User: What does the starting antibody Fv touch on its target, a DUF3889 domain-containing protein from Bacillaceae?

Target: MKKLLLCLTLTFISFTNLAWFSPAHAVESREPAYAKWGKLAMQKTKEKYPKAAIYDYLHVKREQQGNMSKETFKLWLNENNQKFTVIVSIEFNTSSEAVSKISFKEE

Starting design: VH: EVQLVESGAEVKKPGSSVKVSCKASGGSFSNYYVSWVRQAPGQGLEWMGRINRMLGTTRYAQKFQGRVTITADESTSTAYMELSSLRSEDTAVYYCARGPQPNSNGYMGYWGQGTTVTVSS VL: QSALTQPASVSGSLGQSVTISCTGTSSDIGYYGRVSWYQQHPGKAPNLMIYDTNRASGVSNRFSGSKSGNTASLTISGLQAEDEADYYCSSLTSDRLVVFGGGTKLTVL

Co-folded model of the target and the binder:
Amino acid sequence: MKKLLLCLTLTFISFTNLAWFSPAHAVESREPAYAKWGKLAMQKTKEKYPKAAIYDYLHVKREQQGNMSKETFKLWLNENNQKFTVIVSIEFNTSSEAVSKISFKEE
Amino acid sequence: EVQLVESGAEVKKPGSSVKVSCKASGGSFSNYYVSWVRQAPGQGLEWMGRINRMLGTTRYAQKFQGRVTITADESTSTAYMELSSLRSEDTAVYYCARGPQPNSNGYMGYWGQGTTVTVSS
Amino acid sequence: QSALTQPASVSGSLGQSVTISCTGTSSDIGYYGRVSWYQQHPGKAPNLMIYDTNRASGVSNRFSGSKSGNTASLTISGLQAEDEADYYCSSLTSDRLVVFGGGTKLTVL
């Protein structure tokens, strides 16, 4: 096996669809750990805002509390010439990387 | 390991344009930022802009806004930087660089060898 | 004109330590609080040494980065002859642009 199978829940339904993620990271030596979670944040934002175009995104922070981690991203969206931002948080078990919650906050 | 290979040196007249290419060897630009940075002789590094390969969007330094265009061709793993209305002060080495997405501190992990562009009459 | 201020040069003897500073405005260096450092030998492309507080792959543990307020620092311990190079800091601005310092020439005595 190429790597531990870390499942990015690109198709996650937040409640019970946590069983599949791929540790599909042919990770380059200088890729930061949050990069794959950024891809998930992008996908989930496209699902929530299908009429909006995402034109930039940024990793805000990673936090850990107990056995849980949270990755936070900021995304810039444009829908019908209206620009707004969304904060996307992905909560996951630190060791298994199983996603437990994905939340959105518009700014 | 990924290598970024840039196009050859160019000599240009003032008022013309230059287009430098940057091809990824042993990797790709998919899901990465590709930045362009220049360095005039004896001077420091100057960031020109980047393209977000996942989104296809660009950001440019204000100094170059309106003169620089950064594009990419996914099928050939090649990025391009075009600088128009060239002046003598645009004489520099032009580097492409690749950084991961999302890149919260804007760092560039892999660099091309640089392309020397000389602007003279 | 550099958005980030670095000393033009620093020097140190073999085996000693040097620190290179990098200072800017809140919007240029303080907003996201993450700074990168690049080493450049003459005639070569820059090479990433530090991103935020992490060493890039293959970079000696003699190199470390730190930040306090709007000032970042690169510290090189156990100086070796090959450390003689130009060093640039870089930051993501509040507008998500990239800025560089003016560069610091390190001379190893």

Model: It sits mainly along a target strand. Numbering each chain sequentially, VH Arg50 and VL Arg96 form salt bridges with target Asp56, and VH Tyr33 hydrogen-bonds to it. VH Met54 and Leu55 cover target Met42, while VL Tyr32 rests against target Leu58. All structures here are modeled, and all binding outcomes are predictions rather than measurements.

User: What do VH Ser104Asn and Tyr110Asn do?

Model: They are computed to be neutral, so the start remains the working design. VH residue 104 goes from grazing target Tyr34 to grazing His59, and VH residue 110 stays peripheral.

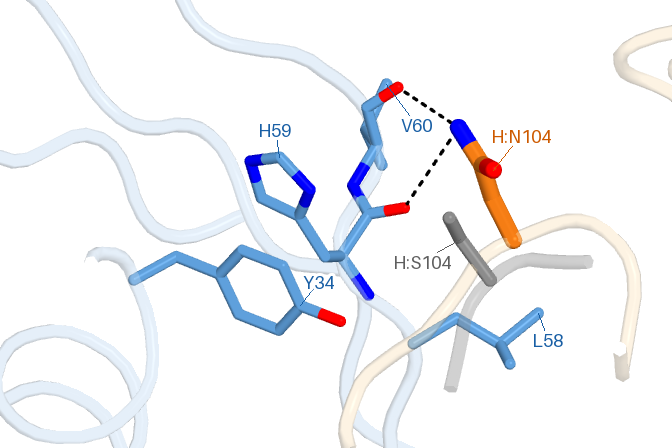
VH Ser104Asn near target Tyr34 and His59, with the old side chain gray, the new orange and target residues blue. Throughout, dashed lines are the polar contacts of just the one model drawn; only those that persist from model to model count as bonds in the text.

User: And VH Met54Leu, Ser104Glu and Gly109His?

Model: They are predicted to destabilize the complex. Branched leucine might fit target Met42 less well than flexible methionine, but without a reliable pose the cause is unresolved.

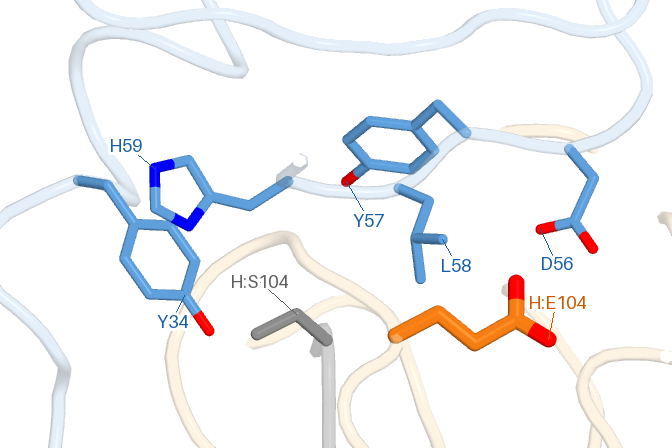
VH Ser104Glu, overlaid on the earlier pose near target Tyr34 and His59.

User: What about VL Tyr32Phe?

Model: This is computed to be favorable and becomes the working design. The ring keeps target Leu58 and adds Trp76, suggesting that dropping the hydroxyl suits this hydrophobic patch here. As the pose shifts, VH Tyr32 reaches target Lys39 and VH Asn103 bonds to target Tyr34's backbone.

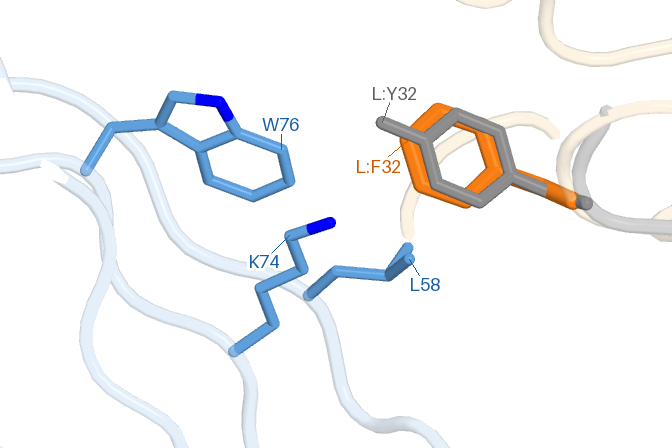
VL Tyr32Phe, overlaid on the new pose beside target Leu58 and Trp76.

User: How do VH Asn103Asp and VL Arg96Leu fare?

Model: This variant is less likely to bind, by the model. VH residue 103 loses its hydrogen bonds to target Tyr34 and Tyr57. The leucine preserves packing against target Asp56 and Trp76 but cannot form the salt bridge. Either loss could outweigh the bonds gained elsewhere.

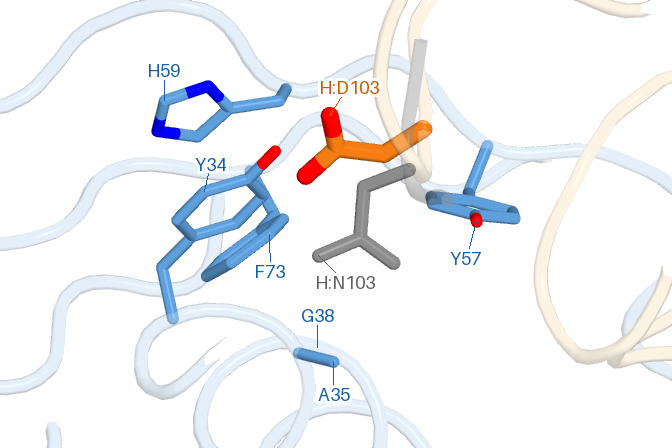
VH Asn103Asp among target Tyr34, Tyr57 and His59.

User: VH Met54Tyr with VL Arg96Tyr?

Model: The pair is predicted to destabilize the complex greatly, and no dependable pose emerges. Rigid rings replace a methionine against target Met42 and Tyr57 and an arginine paired with target Asp56, so crowding or lost polar contact is plausible.

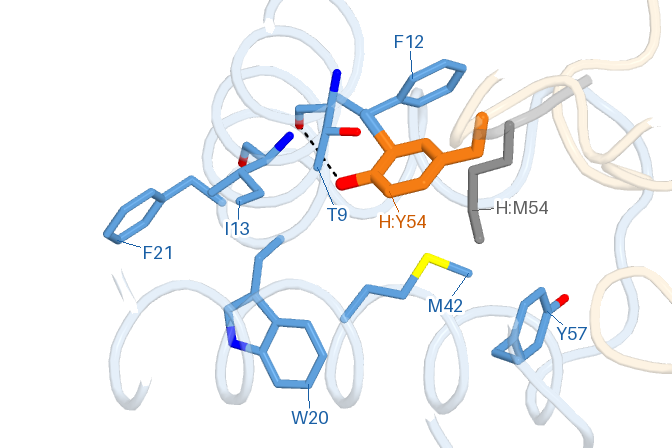
VH Met54Tyr near target Met42 and Tyr57.

User: What does VH Leu55Val do alone?

Model: It is computed to be strongly unfavorable, leaving the binder's placement uncertain. Leucine spans target Met42, Ile54, Tyr55 and Asp56. Valine is also hydrophobic, but it is shorter and branches nearer the backbone, so it probably cannot fill that space.

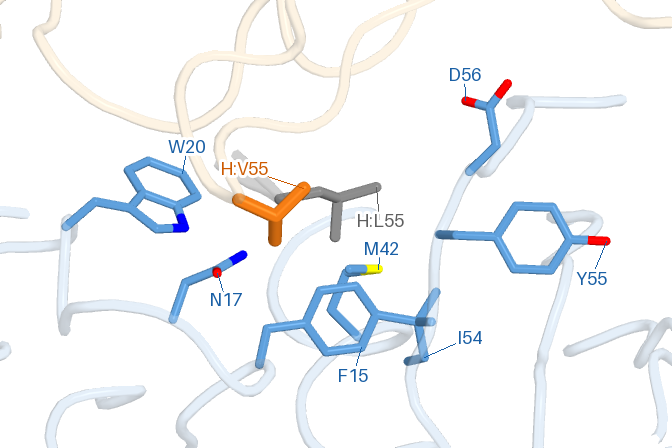
VH Leu55Val, overlaid on the earlier pose near target Met42 and Ile54.

User: How about VH Tyr32Val with VL Phe32Tyr and Leu92Ile?

Model: The model makes this variant less likely to bind. VH Val32 loses target Lys39, and VL Ile92 only brushes target Leu58, while VL Tyr32 retains the ring's contacts. Thinner packing may be responsible, though no mutation is isolated.

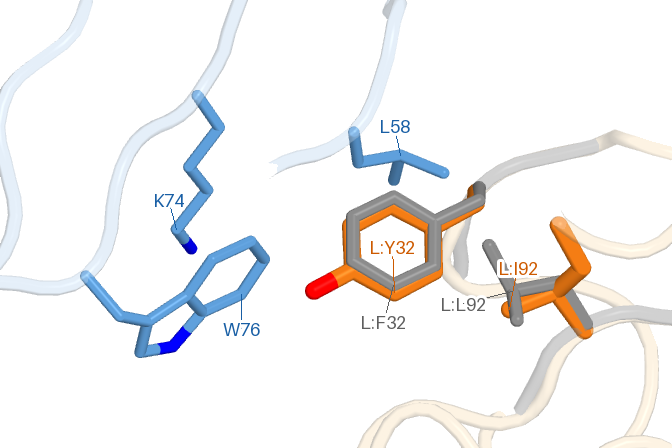
VL Phe32Tyr and Leu92Ile, overlaid on the new pose by target Leu58 and Trp76.

User: And VH Tyr33Trp and Leu55Tyr with VL Leu92Ile?

Model: Together they are computed to be highly unfavorable, with no trustworthy pose. Tryptophan lacks the hydroxyl that VH Tyr33 offers target Asp56 and Tyr57, and tyrosine may overfill the space VH Leu55 occupies.

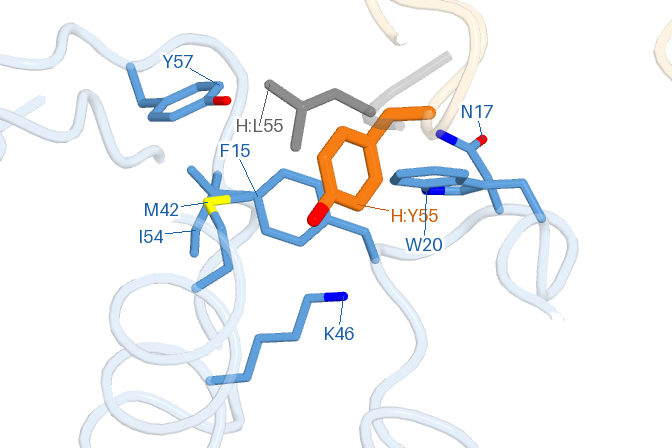
VH Leu55Tyr, overlaid on the earlier pose beside target Met42 and Ile54.

User: What happens with VH Arg50His and VL Arg34Lys?

Model: They are predicted to destabilize the complex. Lysine still bonds to the target backbone, though it loses arginine's packing against target Leu58. Histidine, shorter and mostly uncharged, gives up the salt bridge to target Asp56, a likely cost.

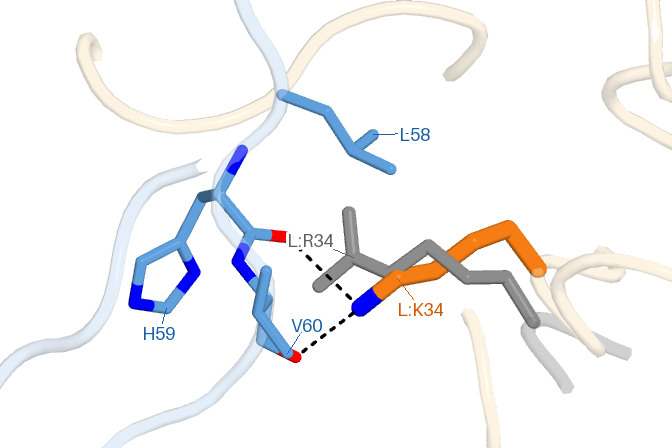
VL Arg34Lys beside target Leu58, His59 and Val60.

User: VH Asn52Val with Asn105Trp?

Model: The computed effect is unfavorable. Both formerly marginal positions now engage target Tyr57, but VH Tyr32 loses its packing and VH Tyr33 its bond to the target backbone. The new contacts apparently do not repay those displaced.

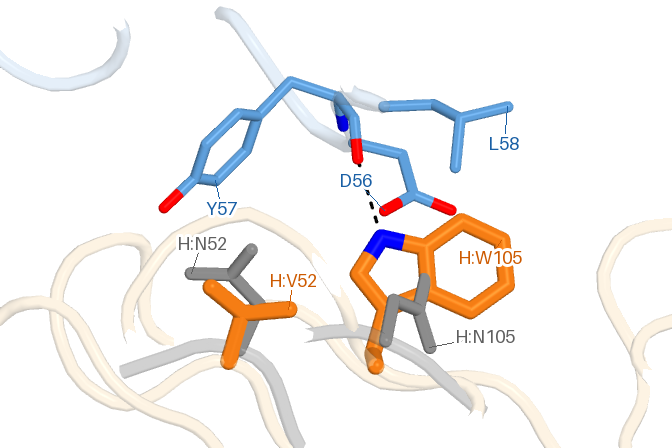
VH Asn52Val and Asn105Trp, overlaid on the new pose around target Tyr57.

User: And VH Pro102Ile with Asn105Tyr?

Model: Binding becomes less likely, by the model. Isoleucine trades proline's contacts with target Pro32 and Ala35 for Gly38 and Tyr57 and adds backbone hydrogen bonds, while the new tyrosine finds no lasting partner. VH Tyr32 and Tyr33 suffer the same losses as in the previous variant, which may explain it.

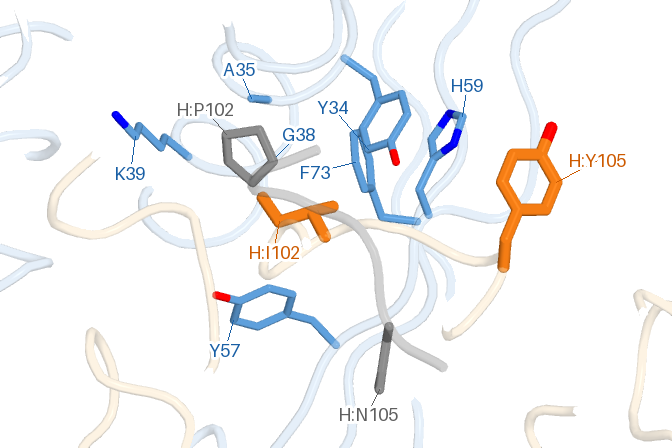
VH Pro102Ile and Asn105Tyr, overlaid on the new pose near target Tyr34 and Tyr57.

User: What of VH Asn103Thr with VL Phe32Tyr and Arg96Asn?

Model: These are predicted to stabilize the complex, and all enter the working design. VL Asn96 replaces the salt bridge with hydrogen bonds to target Asp56 and Tyr57's backbone, while VH Arg59 now pairs with target Asp56, possibly compensating. VL Tyr32 exchanges target Trp76 for a bond to Lys74, and VH Thr103 bonds to target Tyr34's side chain instead of its backbone. The credit cannot be divided.

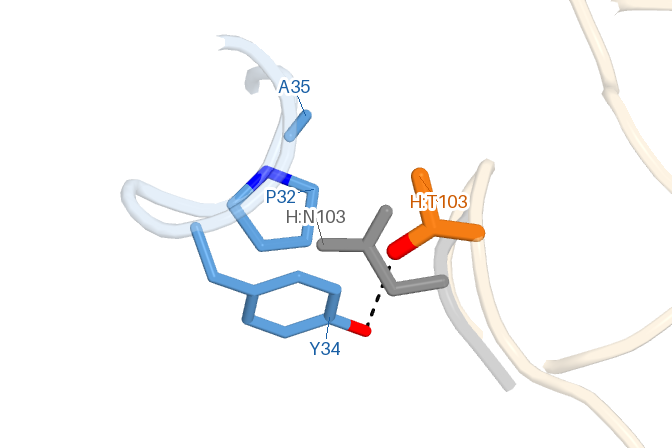
VH Asn103Thr, overlaid on the new pose by target Pro32, Tyr34 and Ala35.

User: How do VH Phe29Val, VL Arg34Asp and VL Asn96Leu compare?

Model: The variant is far less likely to bind, by the model, and adopts a different pose. Both VL positions lose their hydrogen bonds to the target strand, which probably helped align the binder. VH residue 29 has no consistent contact before or after.

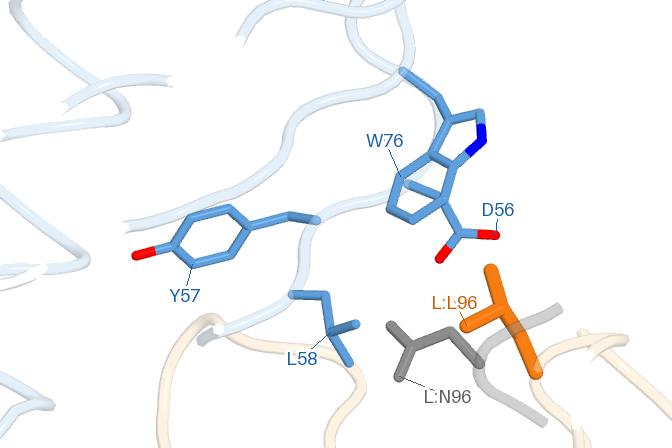
VL Asn96Leu near target Asp56, Tyr57 and Trp76.

User: VH Tyr33Phe with VL Asp95Ser?

Model: Predicted stability is essentially unchanged, so the working design stays. Phenylalanine packs against target Tyr57 instead of bonding to its backbone, and serine drops the bond to target Trp76. Neither bond appears essential.

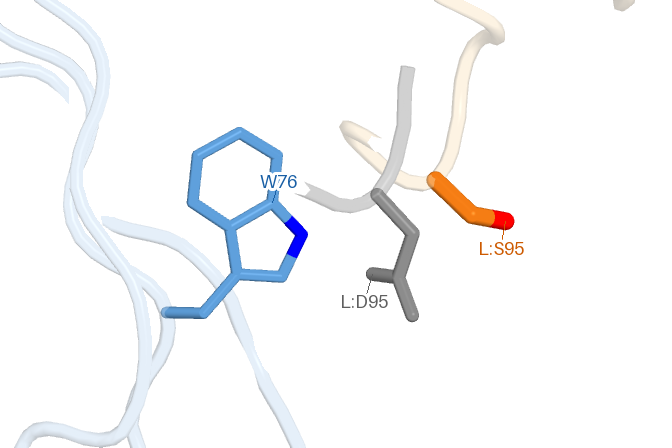
VL Asp95Ser beside target Trp76.

User: What about VH Tyr33Asp with VL Arg34Phe?

Model: The pair is computed to be favorable and is carried forward. VL Phe34 swaps backbone hydrogen bonds for packing against target Leu58 and Val60, nonpolar side chains that should suit a ring. VH Asp33 only skims target Tyr57, but VH Asn52 now lies against that residue, and VH Gln101 engages target Tyr34. Either mutation could drive the gain.

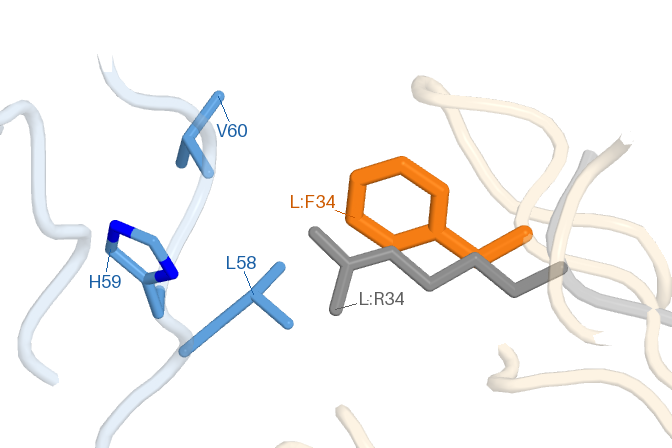
VL Arg34Phe beside target Leu58, His59 and Val60.

User: And VH Ser28Thr with Pro102Asp?

Model: They are predicted to stabilize the complex and join the working design. Their own contacts do not explain why: both hardly reach the target, and proline's packing is lost. The benefit may come from the shifted pose, which brings VH Asn31 and Tyr32 onto the target loop around Pro32.

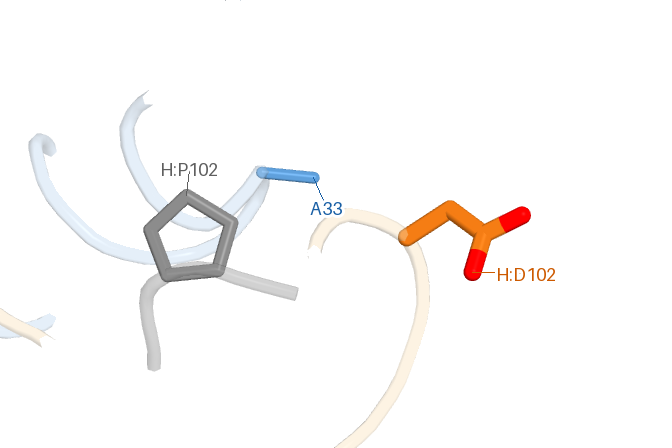
VH Pro102Asp, overlaid on the new pose near target Ala33.

User: Which design is best overall?

Model: The current working design: VH: EVQLVESGAEVKKPGSSVKVSCKASGGTFSNYDVSWVRQAPGQGLEWMGRINRMLGTTRYAQKFQGRVTITADESTSTAYMELSSLRSEDTAVYYCARGPQDTSNGYMGYWGQGTTVTVSS VL: QSALTQPASVSGSLGQSVTISCTGTSSDIGYYGFVSWYQQHPGKAPNLMIYDTNRASGVSNRFSGSKSGNTASLTISGLQAEDEADYYCSSLTSDNLVVFGGGTKLTVL

It carries VH Ser28Thr, Tyr33Asp, Pro102Asp and Asn103Thr with VL Arg34Phe and Arg96Asn. By the model, it is far more likely to bind than the start, and its interface is confidently predicted.

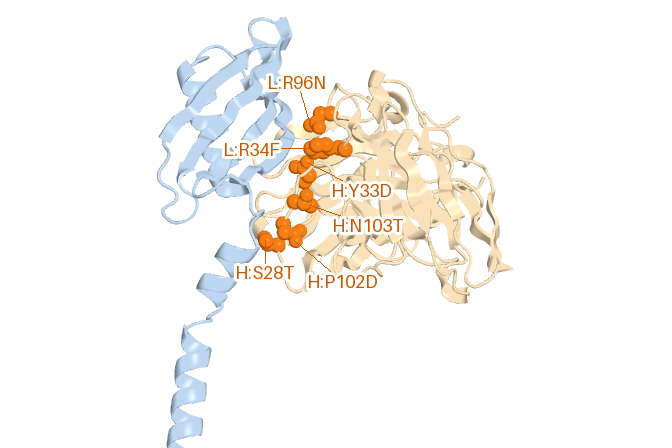
The final complex, with the target pale blue, the binder pale orange and side chains differing from the start as orange spheres.

User: What does this target want from a binder?

Model: The predictions favor a polar center flanked by hydrophobic packing. Target Asp56 takes positive charge from VH Arg50 and Arg59 and a hydrogen bond from VL Asn96, while VH Thr57, Ser104 and Asn105 bond to the strand's backbone. On one flank, flexible VH Met54 and aliphatic VH Leu55 cover target Met42 and Tyr57. On the other, aromatic rings at VL 32 and 34 cover target Leu58. VH Asn31, Tyr32 and Gln101 add hydrogen bonds around target Glu31.

The clearest predicted penalty comes from shortening VH Leu55. Combined mutations also argue, less directly, against bulky rings at VH 54 or 55, replacing VH Arg50, leucine at VL 96 and negative charge at VL 34.